Student: The target is a DUF1905 domain-containing protein from an Actinomycetes bacterium.

Target sequence: MDFSFSGEIWIFAGGGSWYFITLPHDLADEIQARSAGQTRGFGSIRVQAQIGTTTWSTSLFRDKKSASYILPLKKEVRLSQKLKAGQSVKVKFSLTEL

Starting nanobody: EVKLVESGGGLVQPGGSLRLSCAASGSISDLLDAGWYRQTPGKQRDLVADIQFWNQTNYGDSVKGRFTISRDNTKNTVYLQMNSLKPEDTAVYYCYGHDLSIRDYWGQGTQVTVSS

The two are predicted to dock like this:
Amino acid sequence: MDFSFSGEIWIFAGGGSWYFITLPHDLADEIQARSAGQTRGFGSIRVQAQIGTTTWSTSLFRDKKSASYILPLKKEVRLSQKLKAGQSVKVKFSLTEL
Amino acid sequence: EVKLVESGGGLVQPGGSLRLSCAASGSISDLLDAGWYRQTPGKQRDLVADIQFWNQTNYGDSVKGRFTISRDNTKNTVYLQMNSLKPEDTAVYYCYGHDLSIRDYWGQGTQVTVSS
Repeated sequence: MDFSFSGEIWIFAGGGSWYFITLPHDLADEIQARSAGQTRGFGSIRVQAQIGTTTWSTSLFRDKKSASYILPLKKEVRLSQKLKAGQSVKVKFSLTEL
Repeated sequence: EVKLVESGGGLVQPGGSLRLSCAASGSISDLLDAGWYRQTPGKQRDLVADIQFWNQTNYGDSVKGRFTISRDNTKNTVYLQMNSLKPEDTAVYYCYGHDLSIRDYWGQGTQVTVSS
């Protein structure tokens, strides 16, 4: 995995239970620079992510409000690693479409 | 499995308006990102606009201020309101969706032609 960071899990409460982690700004800036001209949509970037022993495919999404990227945590990953909102976790990832 | 079907394309004069609709066979609220691409012959598909499930919208520079994307979860539909149309907007418009499992869904496309 090319990248690593720690982040706090948060919930978006606007119509369902969607769990995210926000990238630190310095890492988000590096990712944006590396992916320039190669993104799908308006800044979504395909990644292979890992928390603990669980790896899965997902995307980073550009979030204008935080000026960063957010990483969604699907239910099966949350159950496998017993993840809860408010928890800080270490995430590893690699870009898969460069 | 989500299937996407576009409608609302057609022939319109410069300065005119069209509204594209994209109906989903599955729940559109399961899509993290939904939107529209367009393609002219011999070119790659260009992203026109998208809307993310937290209601963040993005627009290509050539359409900002003229096009508006929206979604209606009760009708399971994404809309593209296209105003002040120009000949350069002539293309096949494809509905697009992206889910939590990184699956991409594409519609079959609808032709928009802007001509005097």

Tutor: The structures and binding effects discussed here are all computed predictions, and none is an experimental measurement.

Student: Numbering each chain sequentially, what do the binder mutations p.Phe53Ile and p.Gln56Arg do together?

Tutor: This variant ranks lower than the start, which remains the incumbent, our best design so far. In the starting CDR2, Phe53 rests against the target's Phe12, Trp18 and Phe20, while Gln56 hydrogen-bonds to the target backbone at Arg62 and Lys64. The variant cannot be placed reliably, so its contacts are unknown, and neither mutation can be blamed alone.

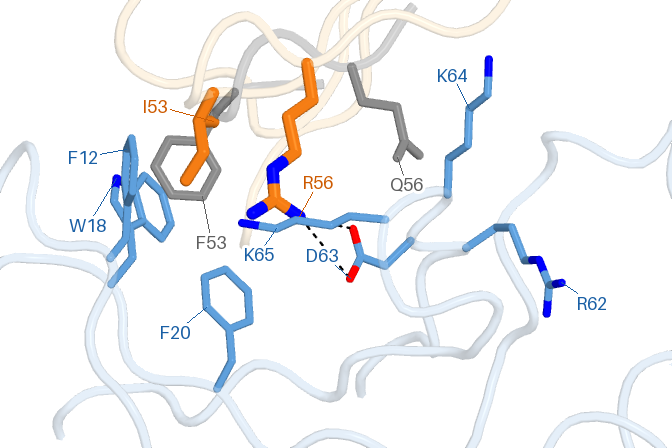
Mutations p.Phe53Ile and p.Gln56Arg, with old side chains in gray, new ones in orange, and target residues including Phe12, Trp18, Arg62 and Lys64 in blue. Here and below, any dashes link polar atoms that lie close in one sampled model; some don't hold up in repeat predictions, and the text doesn't count them.

Student: What about p.Leu100Glu, in CDR3?

Tutor: It is predicted to bind far more tightly and becomes the incumbent. Leucine touches the target's Trp18 and Pro72, whereas glutamate touches Trp18 and Lys74. The binder's Phe53 also picks up target Gly16. A negative charge beside Lys74 plausibly explains the gain, with glutamate's carbon stem still able to lie against the tryptophan.

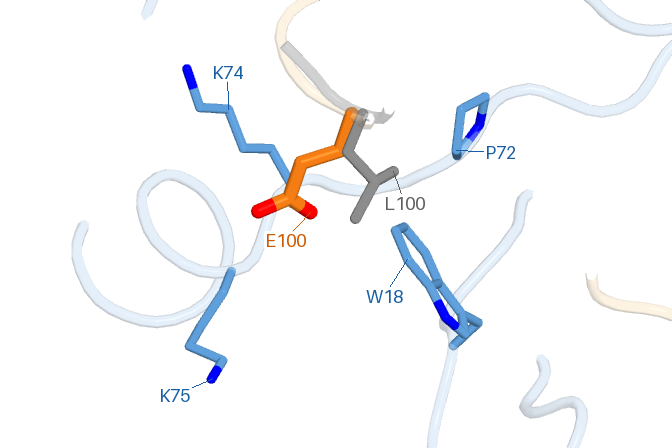
Mutation p.Leu100Glu with target Trp18, Pro72, Lys74 and Lys75.

Student: How does p.Leu32Lys fare in CDR1?

Tutor: It ranks far lower, so Leu32 stays. That leucine sits against the target's Trp18, Phe61 and Pro72, a hydrophobic patch. With lysine, no dependable binding arrangement emerges. The likely problem is the cost of taking a charge out of water and putting it among nonpolar rings.

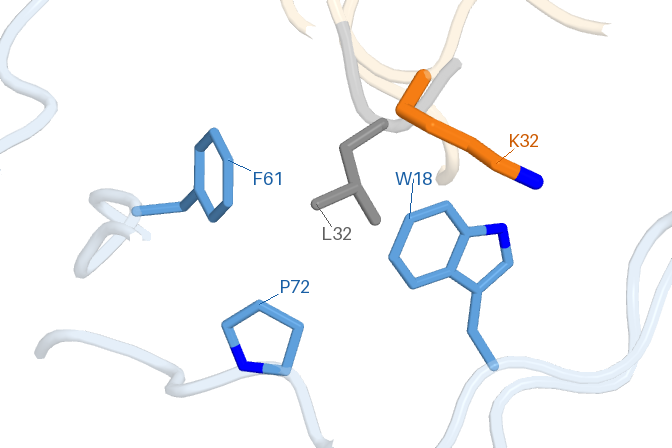
Mutation p.Leu32Lys with target Trp18, Phe61 and Pro72.

Student: And p.Asn58Gln, in CDR2?

Tutor: This is expected to hurt a great deal, and the incumbent stands. Asn58 lies against target Phe42 and hydrogen-bonds to target Lys64. Glutamine touches both but loses the bond, perhaps because its extra carbon carries the amide out of position. A new contact between binder Asp33 and target Phe61 does not compensate.

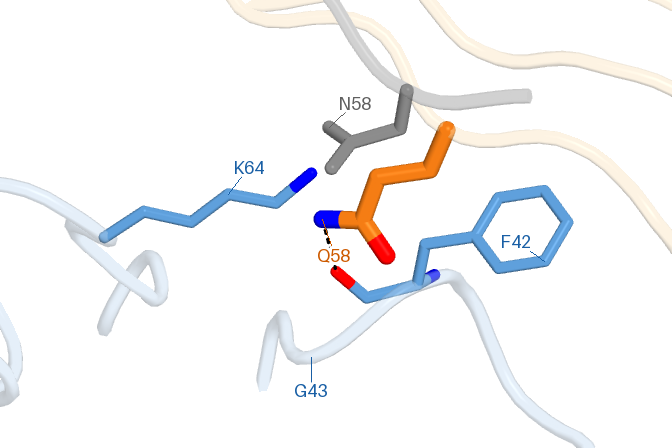
Mutation p.Asn58Gln with target Phe42, Gly43 and Lys64.

Student: What happens with p.Phe53Ser?

Tutor: The variant ranks higher and takes over as incumbent. Phenylalanine contacts the target's Phe12, Gly16 and Trp18, and serine keeps only Trp18. Its neighbors gain, however: Trp54 hydrogen-bonds to target Asp63, and Asn55 meets target Phe12. A smaller side chain may let the rest of CDR2 settle more favorably.

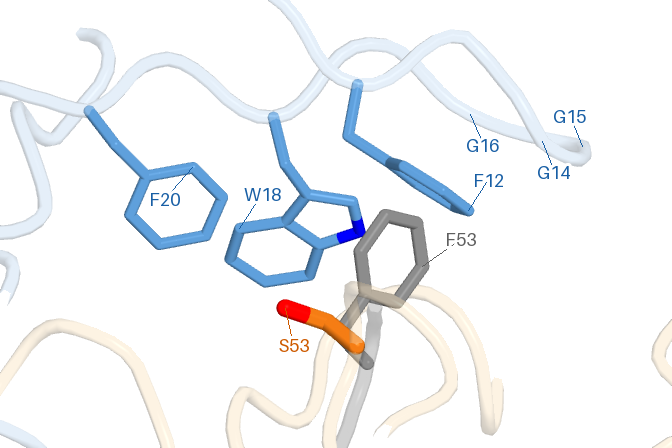
Mutation p.Phe53Ser with target residues including Phe12, Gly16 and Trp18.

Student: Suppose p.Asp50Gly comes together with p.Ser101Arg.

Tutor: The ranking is essentially unchanged, and neither is kept. In CDR2, Asp50 leans on target Phe42, which glycine only grazes. In CDR3, Ser101 just brushes target Lys74, and arginine finds no lasting partner. Neither original side chain seems essential, though opposing effects could cancel.

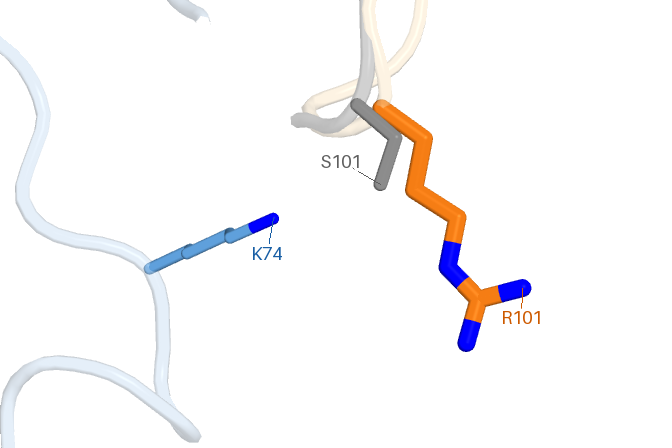
Mutation p.Ser101Arg with target Lys74.

Student: What does p.Glu100Ile do?

Tutor: Binding is predicted to be weaker, so Glu100 stays. In the incumbent, glutamate contacts the target's Trp18 and Lys74 and hydrogen-bonds to the backbone of Lys75. Isoleucine touches Trp18, Pro72 and Lys74, and binder Leu32 gains target Phe20, but the bond and the charge are gone. This site appears to value polar interactions over added hydrophobic contact.

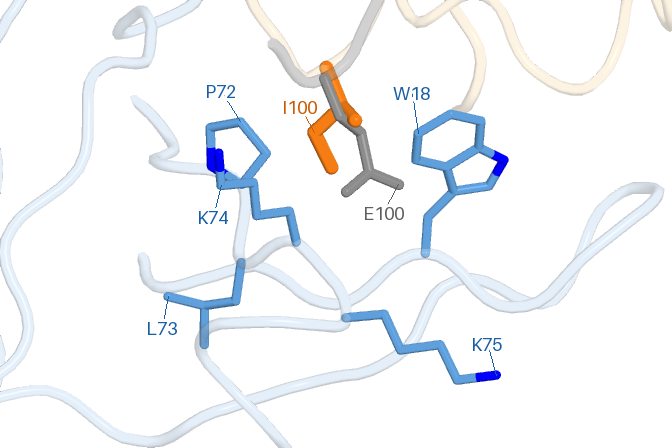
Mutation p.Glu100Ile with target residues including Trp18, Pro72, Lys74 and Lys75.

Student: How about p.Ser29Ala with p.Tyr59Trp?

Tutor: They rank about level with the incumbent and are not carried forward. Ser29 in CDR1 skims target Trp18, and alanine skims Trp18 and Gly15. Position 59 in CDR2 hardly reaches target Phe42 with either ring. Both positions are probably too peripheral for these swaps to matter.

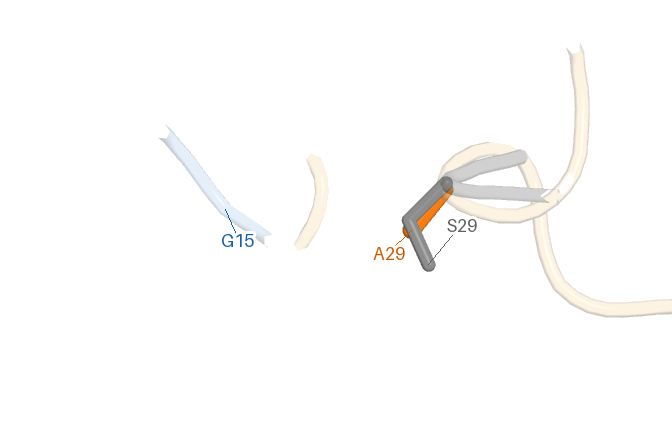
Mutation p.Ser29Ala with target Gly15.

Student: What is the prediction for p.Asn58Leu?

Tutor: Much weaker binding is expected, and asparagine stays. Leucine is similar in size but cannot hydrogen-bond through its side chain, and it makes only faint contact with target Phe42 and Lys64. Binder Asp33 gains target Phe61, but framework Leu47 loses target Gly41, Trp54 loses its bond to target Asp63, and Asn55 leaves target Phe12. Asn58 may therefore help position the whole loop.

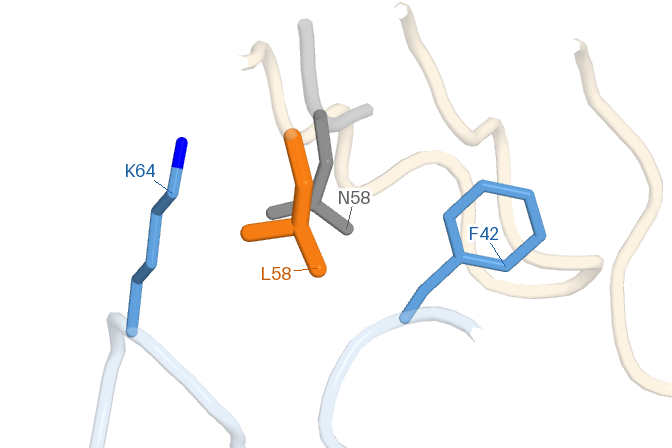
Mutation p.Asn58Leu with target Phe42 and Lys64.

Student: And p.Leu32Lys combined with p.Tyr59Trp?

Tutor: That pair ranks far lower and is dropped. The incumbent has Leu32 on its hydrophobic patch and Tyr59 at the fringe of target Phe42, while the variant has no trustworthy placement. Lysine is the likelier cause, since it does similar harm alone, whereas Trp59 appears in an earlier, neutral pair.

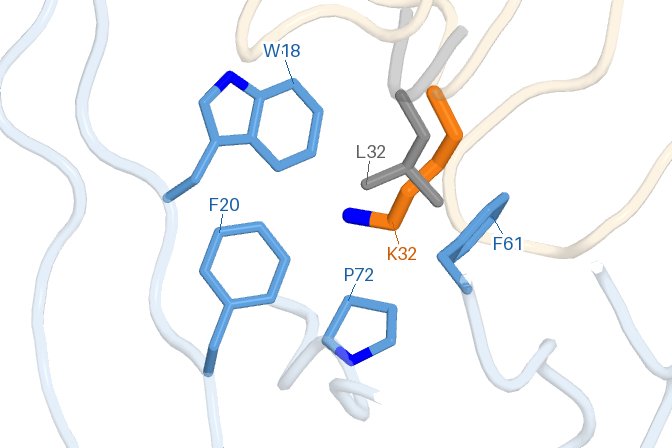
Mutation p.Leu32Lys with target Trp18, Phe20, Phe61 and Pro72.

Student: What follows from p.Leu32Phe plus p.Asp50Lys?

Tutor: Together they are expected to hurt badly, so the incumbent holds. Phe32 keeps leucine's target partners, Trp18, Phe61 and Pro72. Lys50 still touches target Phe42 and adds a hydrogen bond to its backbone, and binder His98 bonds to target Ser59. However, the binder's Trp54 and Asn58 lose their bonds to target Asp63 and Lys64. Those losses may outweigh the gains, but either mutation could be responsible.

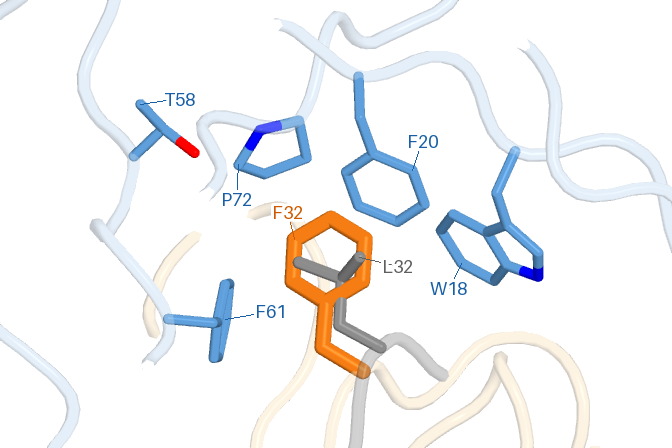
Mutation p.Leu32Phe with target residues including Trp18, Phe61 and Pro72.

Student: Where does p.Ser53Thr land?

Tutor: It ranks about the same, and serine stays. Threonine preserves the contact with target Trp18 and adds a hydrogen bond to it, with no evident benefit. Either small hydroxyl side chain seems to suit this spot.

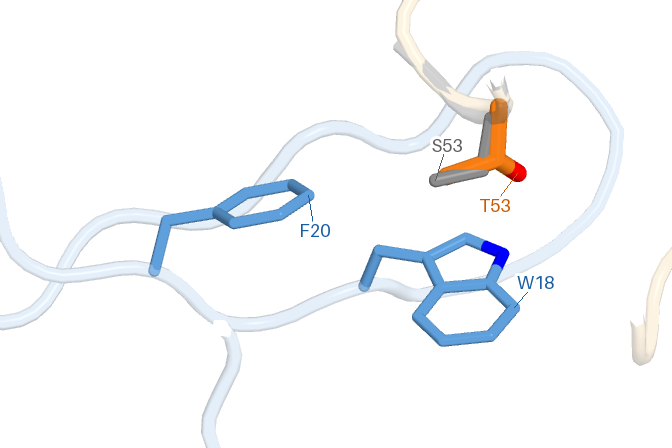
Mutation p.Ser53Thr with target Trp18 and Phe20.

Student: What about p.Asn58Val?

Tutor: It is predicted to bind far more weakly and is set aside. Where asparagine engages target Phe42 and Lys64, valine holds no consistent contact, probably because it is short and nonpolar. Binder Tyr37 gains Phe42, but Leu47 again loses target Gly41, and Trp54 its bond to target Asp63.

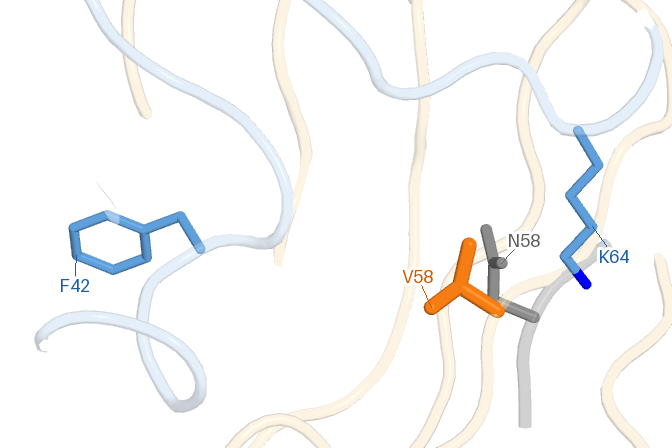
Mutation p.Asn58Val with target Phe42 and Lys64.

Student: How do p.Trp54Tyr and p.Asn58Ile fare together?

Tutor: They rank far lower, leaving the incumbent in place. Trp54 spans the target's Phe12, Phe20, Phe61 and Ile70 and bonds to Asp63, while Asn58 bonds to target Lys64. The variant's position is too uncertain to assign contacts. Tyrosine might cover that patch less well, but other nonpolar replacements of Asn58 are very costly alone, so tyrosine's effect is unresolved.

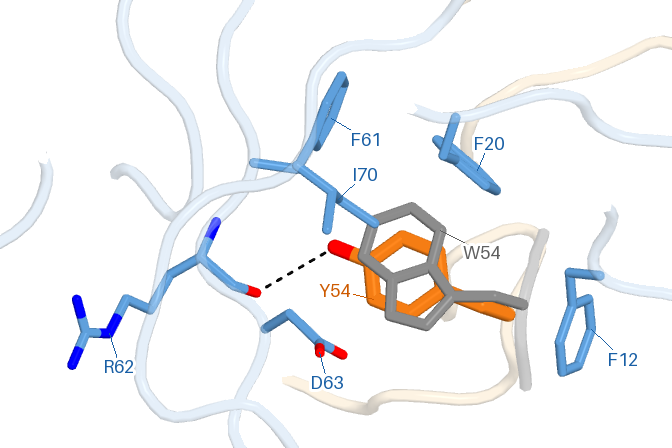
Mutation p.Trp54Tyr with target residues including Phe12, Phe20, Phe61, Asp63 and Ile70.

Student: And p.Leu32Ser?

Tutor: It is expected to hurt, so leucine remains. Serine touches target Trp18 and Phe61 but misses Pro72. Binder Trp54 gains target Trp18, yet it loses its bond to target Asp63, Gln56 loses contact with that aspartate, and Asn55 leaves target Phe12. A small polar residue probably underfills the patch.

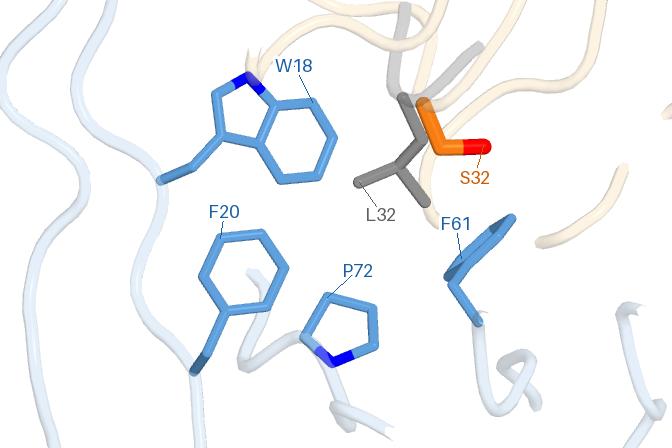
Mutation p.Leu32Ser with target Trp18, Phe20, Phe61 and Pro72.

Student: What do p.Asp33Val and p.Ile102Leu do together?

Tutor: This variant ranks far higher and becomes the incumbent. In CDR1, Asp33 scarcely reaches target Phe61, whereas valine sits against it, and neighboring Leu32 gains target Phe20. In CDR3, Leu102 keeps isoleucine's target partners, Arg46, Ser57 and Thr58, although binder Asp104 loses its salt bridge to Arg46. Replacing a charge with a nonpolar group beside Phe61 is a plausible explanation, but neither mutation appears alone, so the credit belongs to the pair.

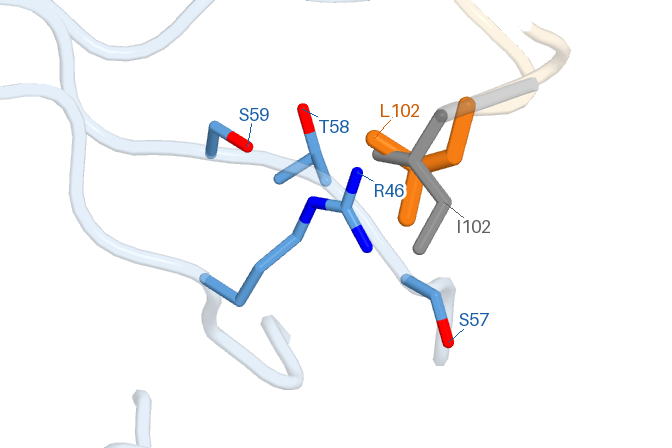
Mutation p.Ile102Leu with target Arg46, Ser57, Thr58 and Ser59.

Student: What happens with p.Ser53Tyr?

Tutor: Predicted binding is much weaker, and serine stays. Serine contacts just Trp18 on the target. Tyrosine touches Phe12, Gly14, Gly16 and Trp18 and hydrogen-bonds to the backbone of Gly14, Gly15 and Gly16, while the backbone of binder Ser29 bonds to Trp18. These added contacts do not explain the drop, though it agrees with the earlier preference for serine over phenylalanine.

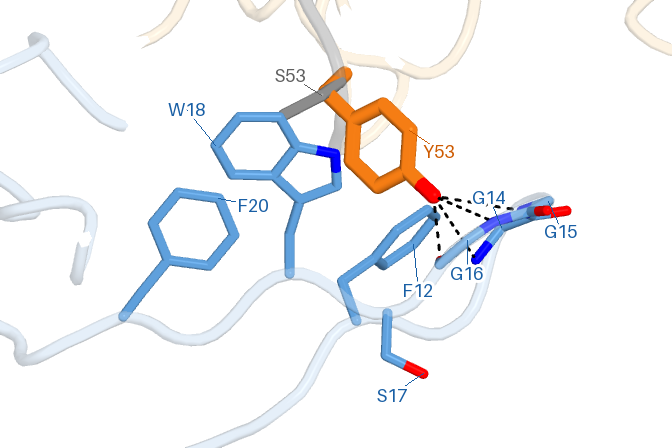
Mutation p.Ser53Tyr with target residues including Phe12, Gly14, Gly15, Gly16 and Trp18.

Student: How does p.Asn58Gln fare on this incumbent?

Tutor: It ranks lower and is not kept. Glutamine still touches target Phe42, but bonds to its backbone in place of asparagine's bond to Lys64. The binder's Tyr96 and His98 gain Phe42, while Val33 loses target Phe61 and Leu47 loses target Gly41 and Phe42. The longer amide again seems a poorer geometric fit.

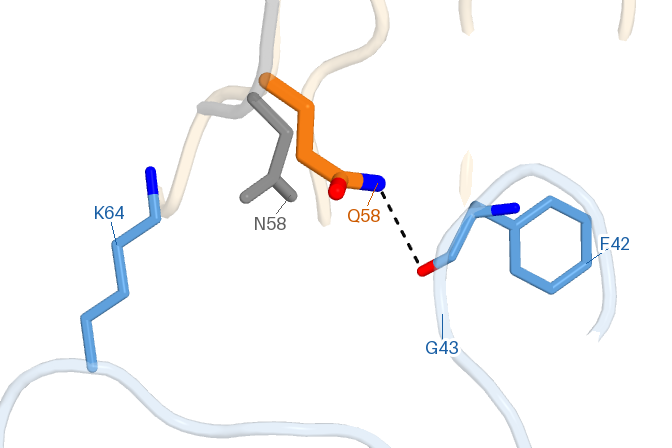
Mutation p.Asn58Gln with target Phe42, Gly43 and Lys64.

Student: Which design is best overall?

Tutor: The one carrying p.Asp33Val, p.Phe53Ser, p.Leu100Glu and p.Ile102Leu. It ranks far higher than the start, and its interface is predicted with confidence.

Final sequence: EVKLVESGGGLVQPGGSLRLSCAASGSISDLLVAGWYRQTPGKQRDLVADIQSWNQTNYGDSVKGRFTISRDNTKNTVYLQMNSLKPEDTAVYYCYGHDESLRDYWGQGTQVTVSS

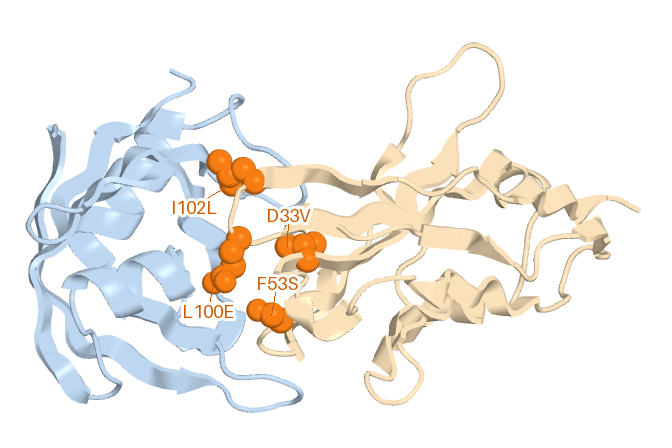
The whole final complex, with the target in pale blue, the binder in pale orange and the side chains that differ from the start as orange spheres.

Student: So what does this target want from a binder?

Tutor: The predictions favor a hydrophobic center with well-placed polar groups around it. The binder's Leu32 and Trp54 cover the target's Phe12, Trp18, Phe20, Phe61, Ile70 and Pro72. Val33 on target Phe61 and Leu102 along target Arg46, Ser57 and Thr58 are favored as a pair, and Leu47 and Asp50 rest against target Phe42.

In CDR2, Gln56, the backbone of Thr57 and Asn58 supply hydrogen bonds around target Lys64, and asparagine outranks every replacement tried at 58. Position 53 does best with a small serine or threonine, and position 100 with glutamate near target Lys74. Positions 29, 59 and 101 look more tolerant, although the evidence comes only from paired mutations.

The predictions argue against lysine or serine at 32, aromatic bulk at 53, longer or nonpolar residues at 58, and leucine or isoleucine at 100. They also favor preserving the fit of the surrounding loop over simply adding contacts at one position.